# Side-chain swaps in a nanobody designed against a HIT domain-containing protein

The target is a HIT domain-containing protein from Chloroflexota.

Target sequence: MFEHLNSILPVNRLYETSLLLAFYHPKPVYPIHILIVPKKAIRDLARLADQPDLYRSELMEDVLRCVREMVFRMNLEKLGYRLIVNGGSYQEVGELHFHLVSGEHSPK

Starting nanobody, numbered sequentially along the chain: QVQLVESGGGLVQAGGSLRLSCAASGFTVSWVFMGWYRQAPGKQRELVAAISSDGSTDYGDSVKGRFTISRGNAKNTVYLQMNSLSVEDTAVYYCARLFGPPPLNIILVVAIYWGQGTQVTVSS

The predicted pose of the binder on its target:
């Protein structure tokens, strides 16, 4: 768990609301690689439907506003971007999070 | 609304013990990675203990064997038991909600947010 245990203090907080935080992936695999993480722990995208309606709608609105702000700030309309949420067997971390990415995936 | 509130800090003599508590609200501590960081005067904040969602724990080298992180799920609280304290343990201690970004085969944690901290002062 501590292989790279430098406290990442504090990450560059690219966008923050009461419901989410966006920051650069600390070990990116795209030239632009942003993580968008809900502050409330939610297992996955499908479990978001189990949340109260108001919370669910406010969180997703915050995600979309975050994406819009990053697209504008980083000129992603011209560069191209993807918003990715992994589900099922593609999800490696048991918490809902989004990747906003641009550029080619860097093979490991 | 998420919140972390640390308590249990204070003044203690070298060789003594303290138990820190971190009460969490707005999320379930057993569903996420949690950790304790400390910041001594003039130094960067450092992770000293972490507990994963499955209960696995890990520690910084300087505290291993002396500190124990645990959680009380019924109280939604994370603890740091600190034994055999020395002057070098003097710091503000912060509870943190952590995120482990993929890929999980490389163990990295990112502090999503912190409490306001609790002061621990160890006198000689």
């Amino acid at each position: 768990m501590f292989e790279h245990l430098n406290s990442i203090l504090p990450v560059n907080r690219l966008y923050e609301t009461s419901l989410l935080l966006a920051f650069y992936h600390p070990k990116p695999v795209y030239p632009i690689h942003i993580l968008i993480v809900p502050k409330k722990a939610i297992r996955d995208l499908a479990r978001l439907a189990d949340q109260p309606d108001l919370y669910r709608s406010e969180l997703m609105e915050d995600v979309l506003r975050c994406v819009r702000e990053m697209v504008f700030r980083m000129n992603l309309e011209k560069l191209g971007y993807r918003l990715i949420v992994n589900g099922g067997s593609y999800q490696e971390v048991g918490e809902l999070h989004f990747h906003l990415v641009s550029g080619e995936h860097s093979p490991k | 609304q998420v919140q972390l509130v640390e308590s249990g800090g204070g003044l203690v003599q070298a060789g003594g013990s303290l138990r820190l508590s971190c009460a969490a609200s707005g999320f379930t501590v057993s569903w996420v990675f949690m950790g304790w960081y400390r910041q001594a005067p003039g130094k960067q904040r450092e992770l000293v203990a972490a507990i994963s969602s499955d209960g696995s724990t890990d520690y910084g080298d300087s505290v291993k064997g002396r500190f124990t992180i645990s959680r009380g799920n019924a109280k939604n609280t994370v603890y740091l038991q600190m034994n055999s304290l020395s002057v070098e343990d003097t710091a503000v201690y912060y509870c943190a909600r952590l995120f482990g970004p993929p890929p999980l085969n490389i163990i990295l944690v990112v502090a999503i947010y912190w409490g306001q901290g609790t002061q621990v002062t160890v006198s000689s």

All structures and outcomes are computed predictions of interface quality, untested by experiment.

## Trial 1: F99R

The starting nanobody is the first parent, the running best against which a swap is judged. F99R replaces a CDR3 ring lying against target V37, V93, E95 and H97. The modelled interface deteriorates sharply. No reliable pose emerges, probably because this largely nonpolar site accommodates a charge poorly.

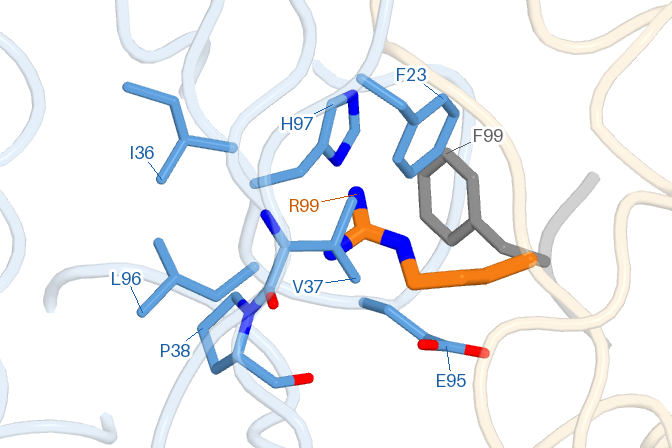
F99R laid onto the parent's pose, with the old side chain gray, the new one orange and target residues, including V37, E95 and H97, blue. Dashes in these pictures mark polar contacts in a single prediction; the text counts only contacts that most of the models share.

## Trial 2: R97L

R97L removes a CDR3 arginine that forms a salt bridge with target E95 and hydrogen-bonds to the backbone of target P38. The predicted effect is strongly negative. The binder cannot be placed with confidence, plausibly because leucine's side chain supplies neither interaction.

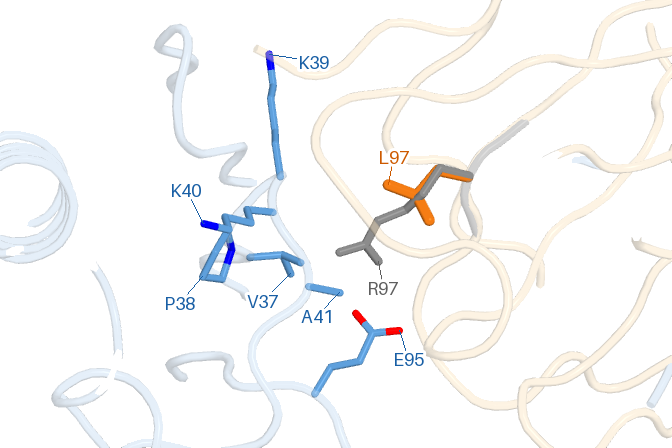
R97L laid onto the parent's pose, near target P38 and E95.

## Trial 3: L98W

L98W enlarges a CDR3 residue that only grazes target E95. It is predicted to diminish binding greatly, leaving the pose uncertain. So faint a contact does not explain this, though tryptophan may crowd the loop.

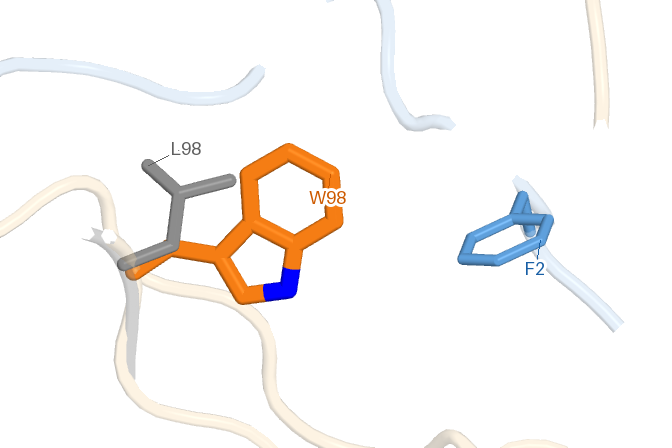
L98W, shown with target F2.

## Trial 4: I106L/I107R

I106L/I107R alters CDR3 where I106 brushes target K27 and I107 brushes target F2, E3 and H4. The modelled interface improves, and both swaps are carried forward. In a shifted pose, R107 rests on target H4 and L106 skims target N6 and S7. Framework L47 and W114 gain target S7 and P10, respectively, while losses include binder P102's backbone hydrogen bond to target H25. The new seating may be responsible, but neither swap can be credited alone.

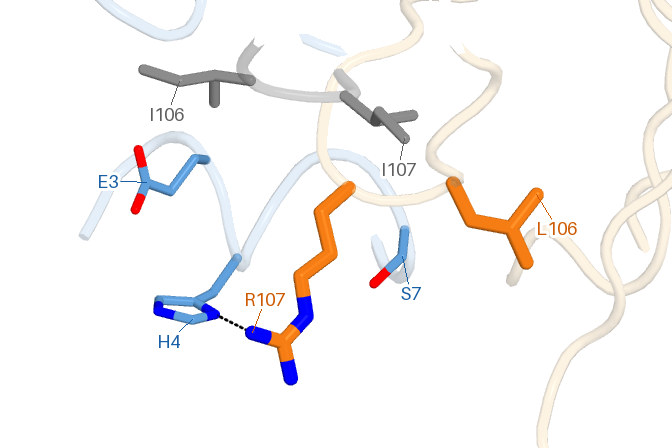
I106L/I107R near target E3, H4 and S7, with the old binder laid onto the new pose.

## Trial 5: R107S/I112F

R107S/I112F replaces R107, which contacts target H4, and CDR3's I112, which covers target L21, F23 and V37 and makes a backbone hydrogen bond to target R13. The predicted effect is negative. S107 only grazes target N6 and K27. F112 keeps the packing but not the hydrogen bond, and binder R97 loses its bond to target P38. Either swap could contribute.

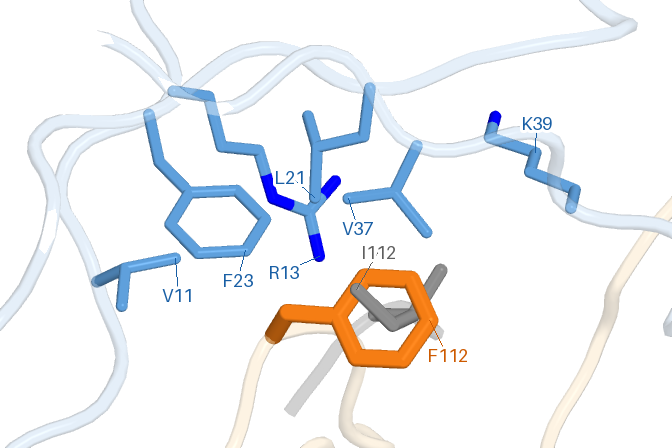
I112F among target R13, L21, F23 and V37.

## Trial 6: V110Y

V110Y changes a CDR3 valine nestled against target V11, F23 and P26. The modelled interface deteriorates severely. Tyrosine retains target F23 and P26 but trades V11 for I8, suggesting that it is too large to sit where valine does.

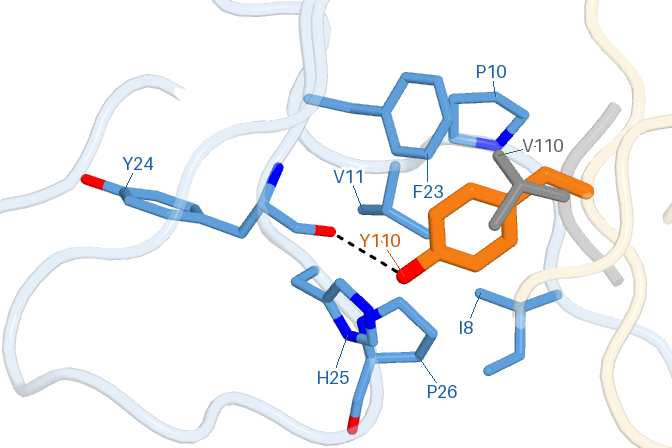
V110Y beside target I8, V11, F23 and P26.

## Trial 7: V32R/L108N

In V32R/L108N, both original residues make light contact: CDR1's V32 with target A41 and E95, and CDR3's L108 with target P26 and K27. The pair is predicted to diminish binding greatly. R32 forms a salt bridge with target E95 and hydrogen-bonds to the target K39 backbone, while N108 bonds to target K27. However, binder L47, F99 and I112 lose target S7, E95 and L21, respectively. The lost packing may outweigh the polar gains.

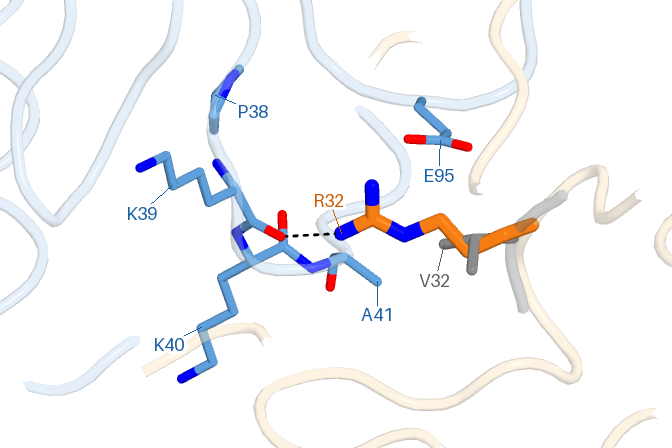
V32R with target K39, A41 and E95.

## Trial 8: I112V

I112V shortens the side chain spanning target L21, F23 and V37. The modelled interface deteriorates. Valine preserves the backbone hydrogen bond to target R13 but no longer reaches F23, and binder V110 loses target P26. The smaller residue probably underfills this hydrophobic patch.

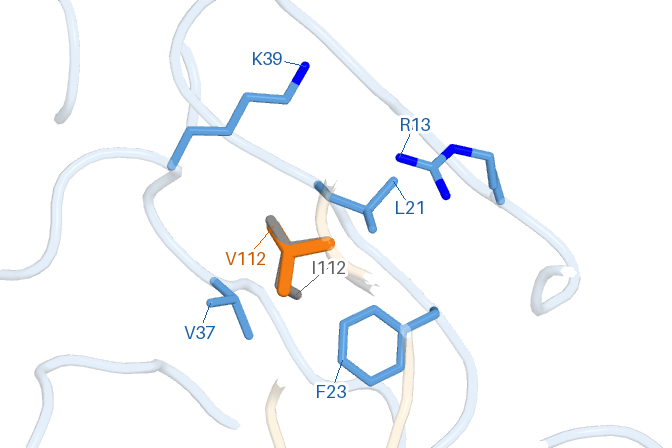
I112V facing target R13, L21, F23 and V37.

## Trial 9: V32Y/G100V

V32Y/G100V adds bulk at V32, which skims target A41 and E95, and at CDR3's G100, which skims target V93. The predicted effect is negative. Y32 lies against target A41 and E95 and hydrogen-bonds to the A41 backbone, while V100 adds little contact. The pose moves, restoring binder P102's bond to target H25 but breaking binder R97's to target P38 and parting binder W31 from target R43. Either larger residue might drive this exchange.

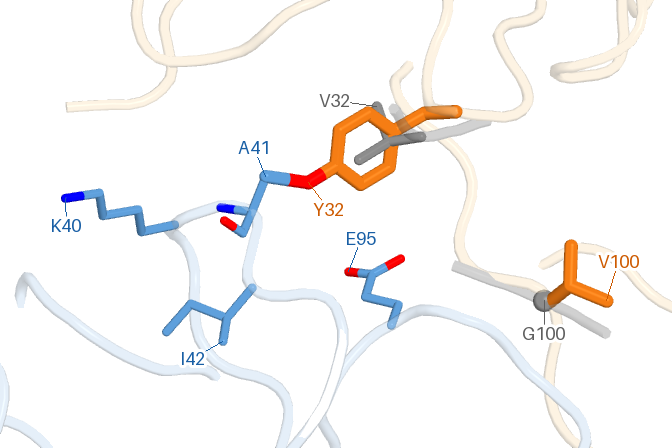
V32Y/G100V with target K40, A41, I42 and E95.

## Trial 10: L98R/P101D

L98R/P101D introduces charges into CDR3, where L98 lightly touches target E95 and P101 lightly touches target E92 and V93. The modelled interface deteriorates sharply, with no dependable pose. Aspartate might repel target E92, or arginine might disturb the loop; their effects cannot be separated.

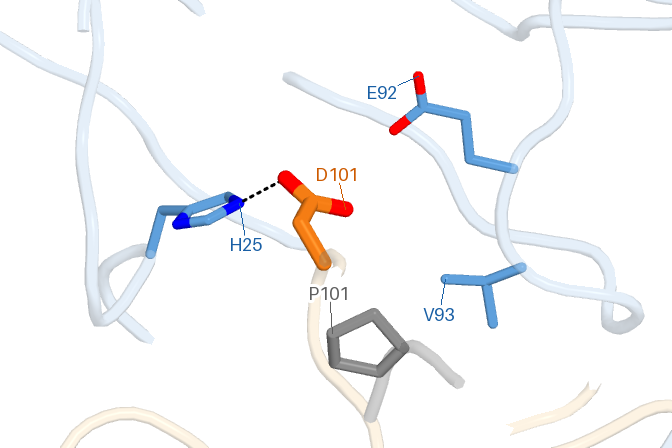
P101D near target H25, E92 and V93.

## Trial 11: A111D

A111D places an acid at a CDR3 alanine that brushes target R13 and L21. The swap is predicted to diminish binding severely. No convincing pose results despite the nearby arginine, perhaps because a carboxylate lacks room or water beside target L21.

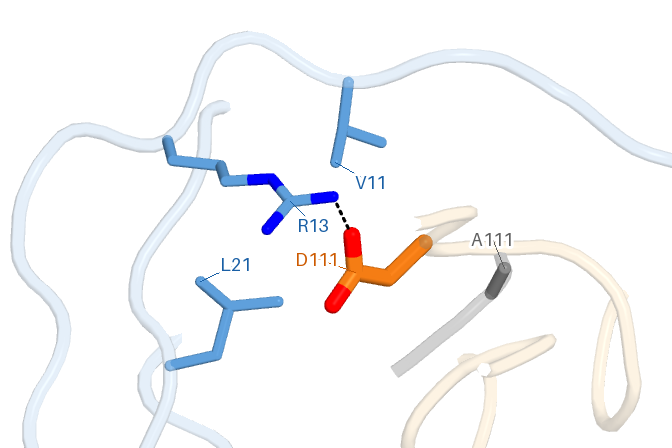
A111D beside target V11, R13 and L21.

## Trial 12: A111E

A111E puts a longer acid in place of the same alanine, next to target R13 and L21. Again the predicted effect is strongly negative, and the pose is unresolved. Extra reach does not help, suggesting that the position needs a small or uncharged residue.

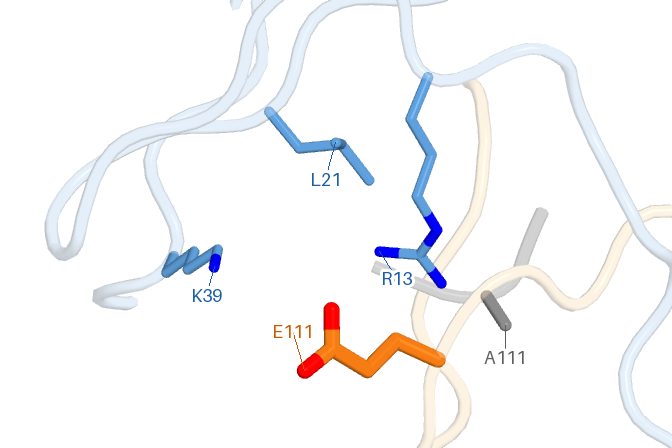
A111E beside target R13, L21 and K39.

## Trial 13: Y113F

Y113F removes the hydroxyl from a CDR3 ring resting on target K39. It is predicted to boost binding and joins the parent. F113 keeps that contact and adds target R13 and L21, although binder W31 loses target R43 and binder I112 loses target L21. Without a hydroxyl to solvate, the ring may settle more easily against leucine and the hydrocarbon stems of the basic residues.

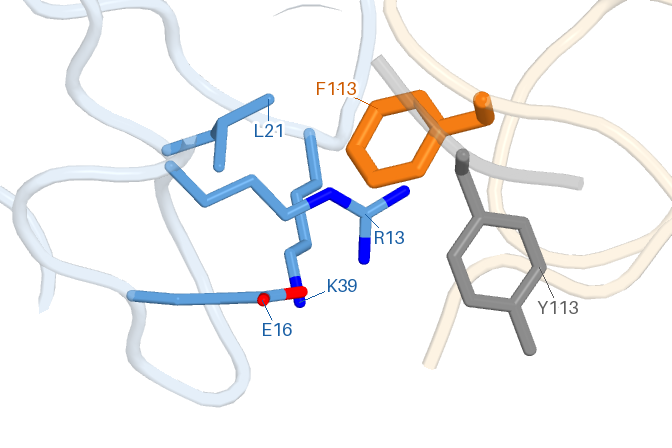
Y113F among target R13, E16, L21 and K39.

## Trial 14: F99L

F99L substitutes a smaller hydrophobic side chain for the ring contacting target V37, V93, E95 and H97. The modelled interface deteriorates greatly, and no reliable pose remains. Hydrophobicity alone seems insufficient: the site probably needs the ring's size and flat face.

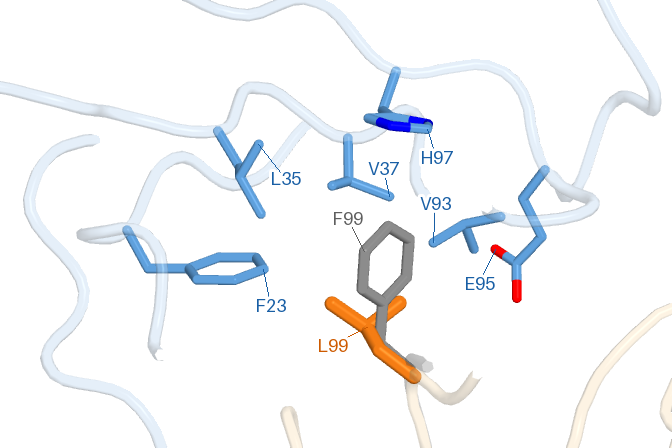
F99L laid onto the parent's pose, near target V37, V93, E95 and H97.

## Trial 15: I112F

I112F is now made alone, in a parent where I112 contacts target V11 and F23 and forms a backbone hydrogen bond to target R13. The predicted effect is negative. The ring adds target L21 and V37, but the hydrogen bond disappears, and binder W31, F99 and F113 lose target A41, E95 and L21, respectively. Its bulk likely displaces the backbone.

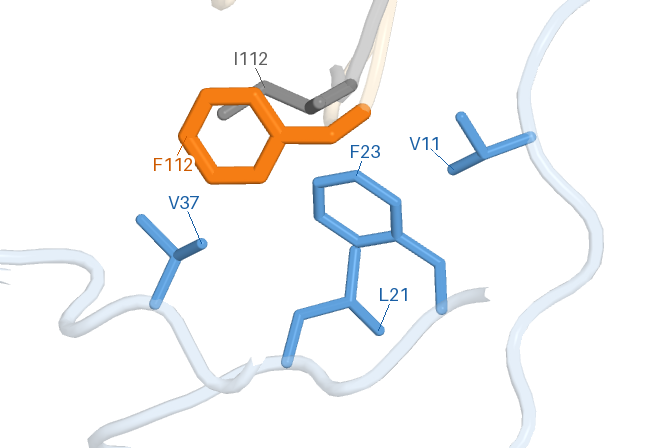
I112F against target V11, L21, F23 and V37.

## Trial 16: F113R

F113R replaces the ring lying on target R13, L21 and K39. This swap is predicted to diminish binding. Arginine gives up that packing and brings its positive charge close to target K39, so repulsion probably compounds the loss.

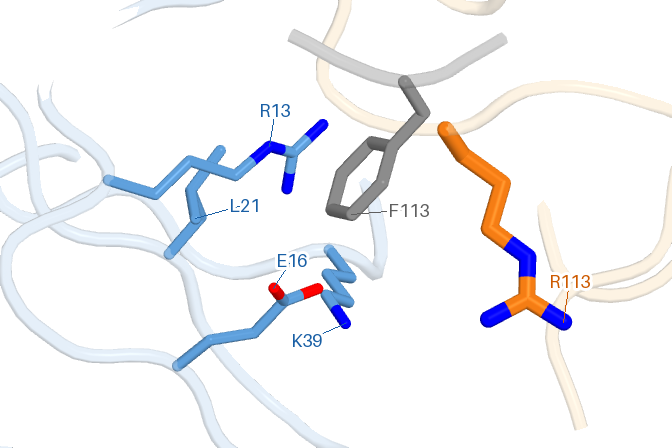
F113R with target R13, E16, L21 and K39.

## Trial 17: V109K

V109K lengthens a CDR3 residue that just reaches target N6. The modelled interface deteriorates. Lysine meets target L5, and some contacts form elsewhere, but binder P101, I112 and F113 lose target V93, V11 and L21, respectively. That nonpolar CDR3 packing may matter more than the gains.

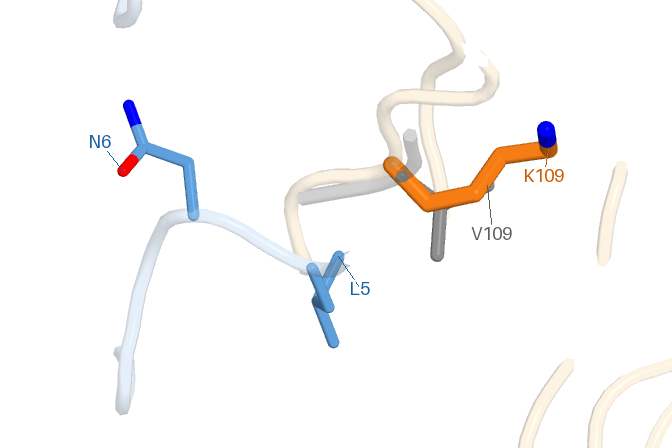
V109K near target L5 and N6.

## Trial 18: F99R

F99R is repeated in the current parent, where the ring still meets target V37, V93, E95 and H97. The predicted effect remains strongly negative. Once more the binder has no trustworthy placement, consistent with a need for an uncharged aromatic residue here.

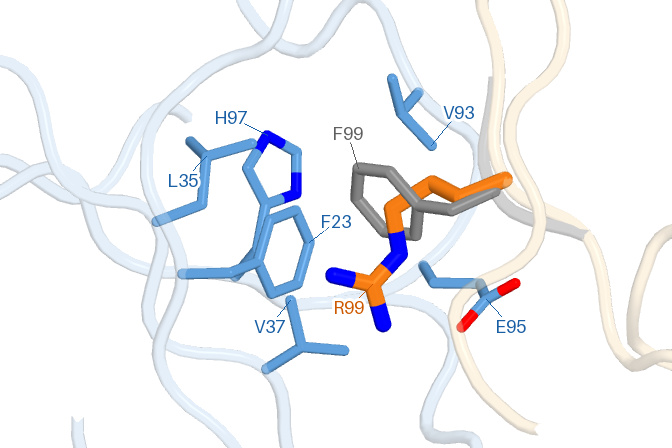
F99R laid onto the parent's pose, among target F23, L35, V37 and H97.

## Trial 19: P101F

P101F puts an aromatic ring in place of a proline resting on target V93. The modelled interface improves greatly, and the swap is kept. In a shifted pose, F101 reaches target H25 and L35 as well as V93. Binder V2, W31 and V110 gain target K40, R43 and F23, respectively, although some other packing is lost. The ring probably fills nonpolar space beyond proline's reach.

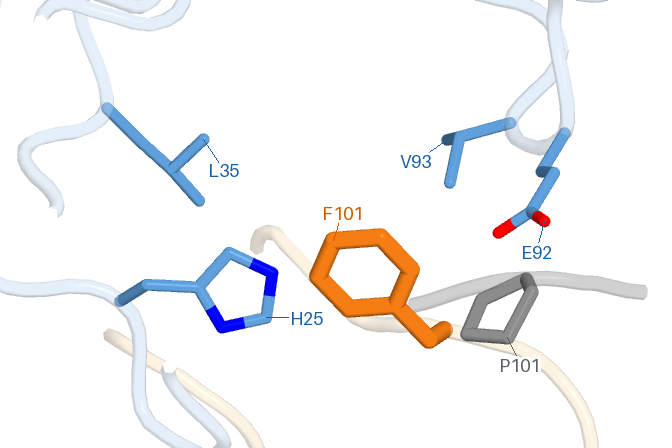
P101F with target H25, L35, E92 and V93.

## What the predictions favor

The best design carries I106L/I107R/Y113F/P101F, and its modelled interface is confidently placed and much improved over the start.

Final sequence: QVQLVESGGGLVQAGGSLRLSCAASGFTVSWVFMGWYRQAPGKQRELVAAISSDGSTDYGDSVKGRFTISRGNAKNTVYLQMNSLSVEDTAVYYCARLFGFPPLNLRLVVAIFWGQGTQVTVSS

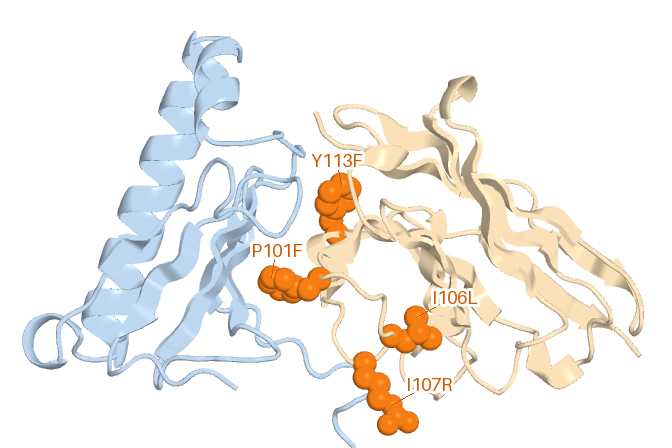
The final complex, with the target pale blue, the binder pale orange and side chains that differ from the start as orange spheres.

The predictions favor a CDR3 that covers the target's nonpolar surface around L21, F23, L35, V37 and V93. In the binder, this means phenylalanine at 99 and 101, a compact valine at 110 and isoleucine at 112, where both a smaller and a larger residue fare worse. Phenylalanine is also preferred at binder position 113, against target K39. Binder L106 and R107 are supported only as a pair.

Polar anchors border this packing. Binder R97 pairs with target E95 and bonds to the backbone of target P38 and K39, while binder A111 and I112 make backbone hydrogen bonds to target R13. Outside CDR3, binder W31 lies against target A41 and R43.

The predictions argue against acids at binder position 111, arginine at 99 or 113, bulky rings at 98, 110 or 112, and leucine at 97 or 99. New polar contacts appear to be a poor trade when they cost established packing or hydrogen bonds.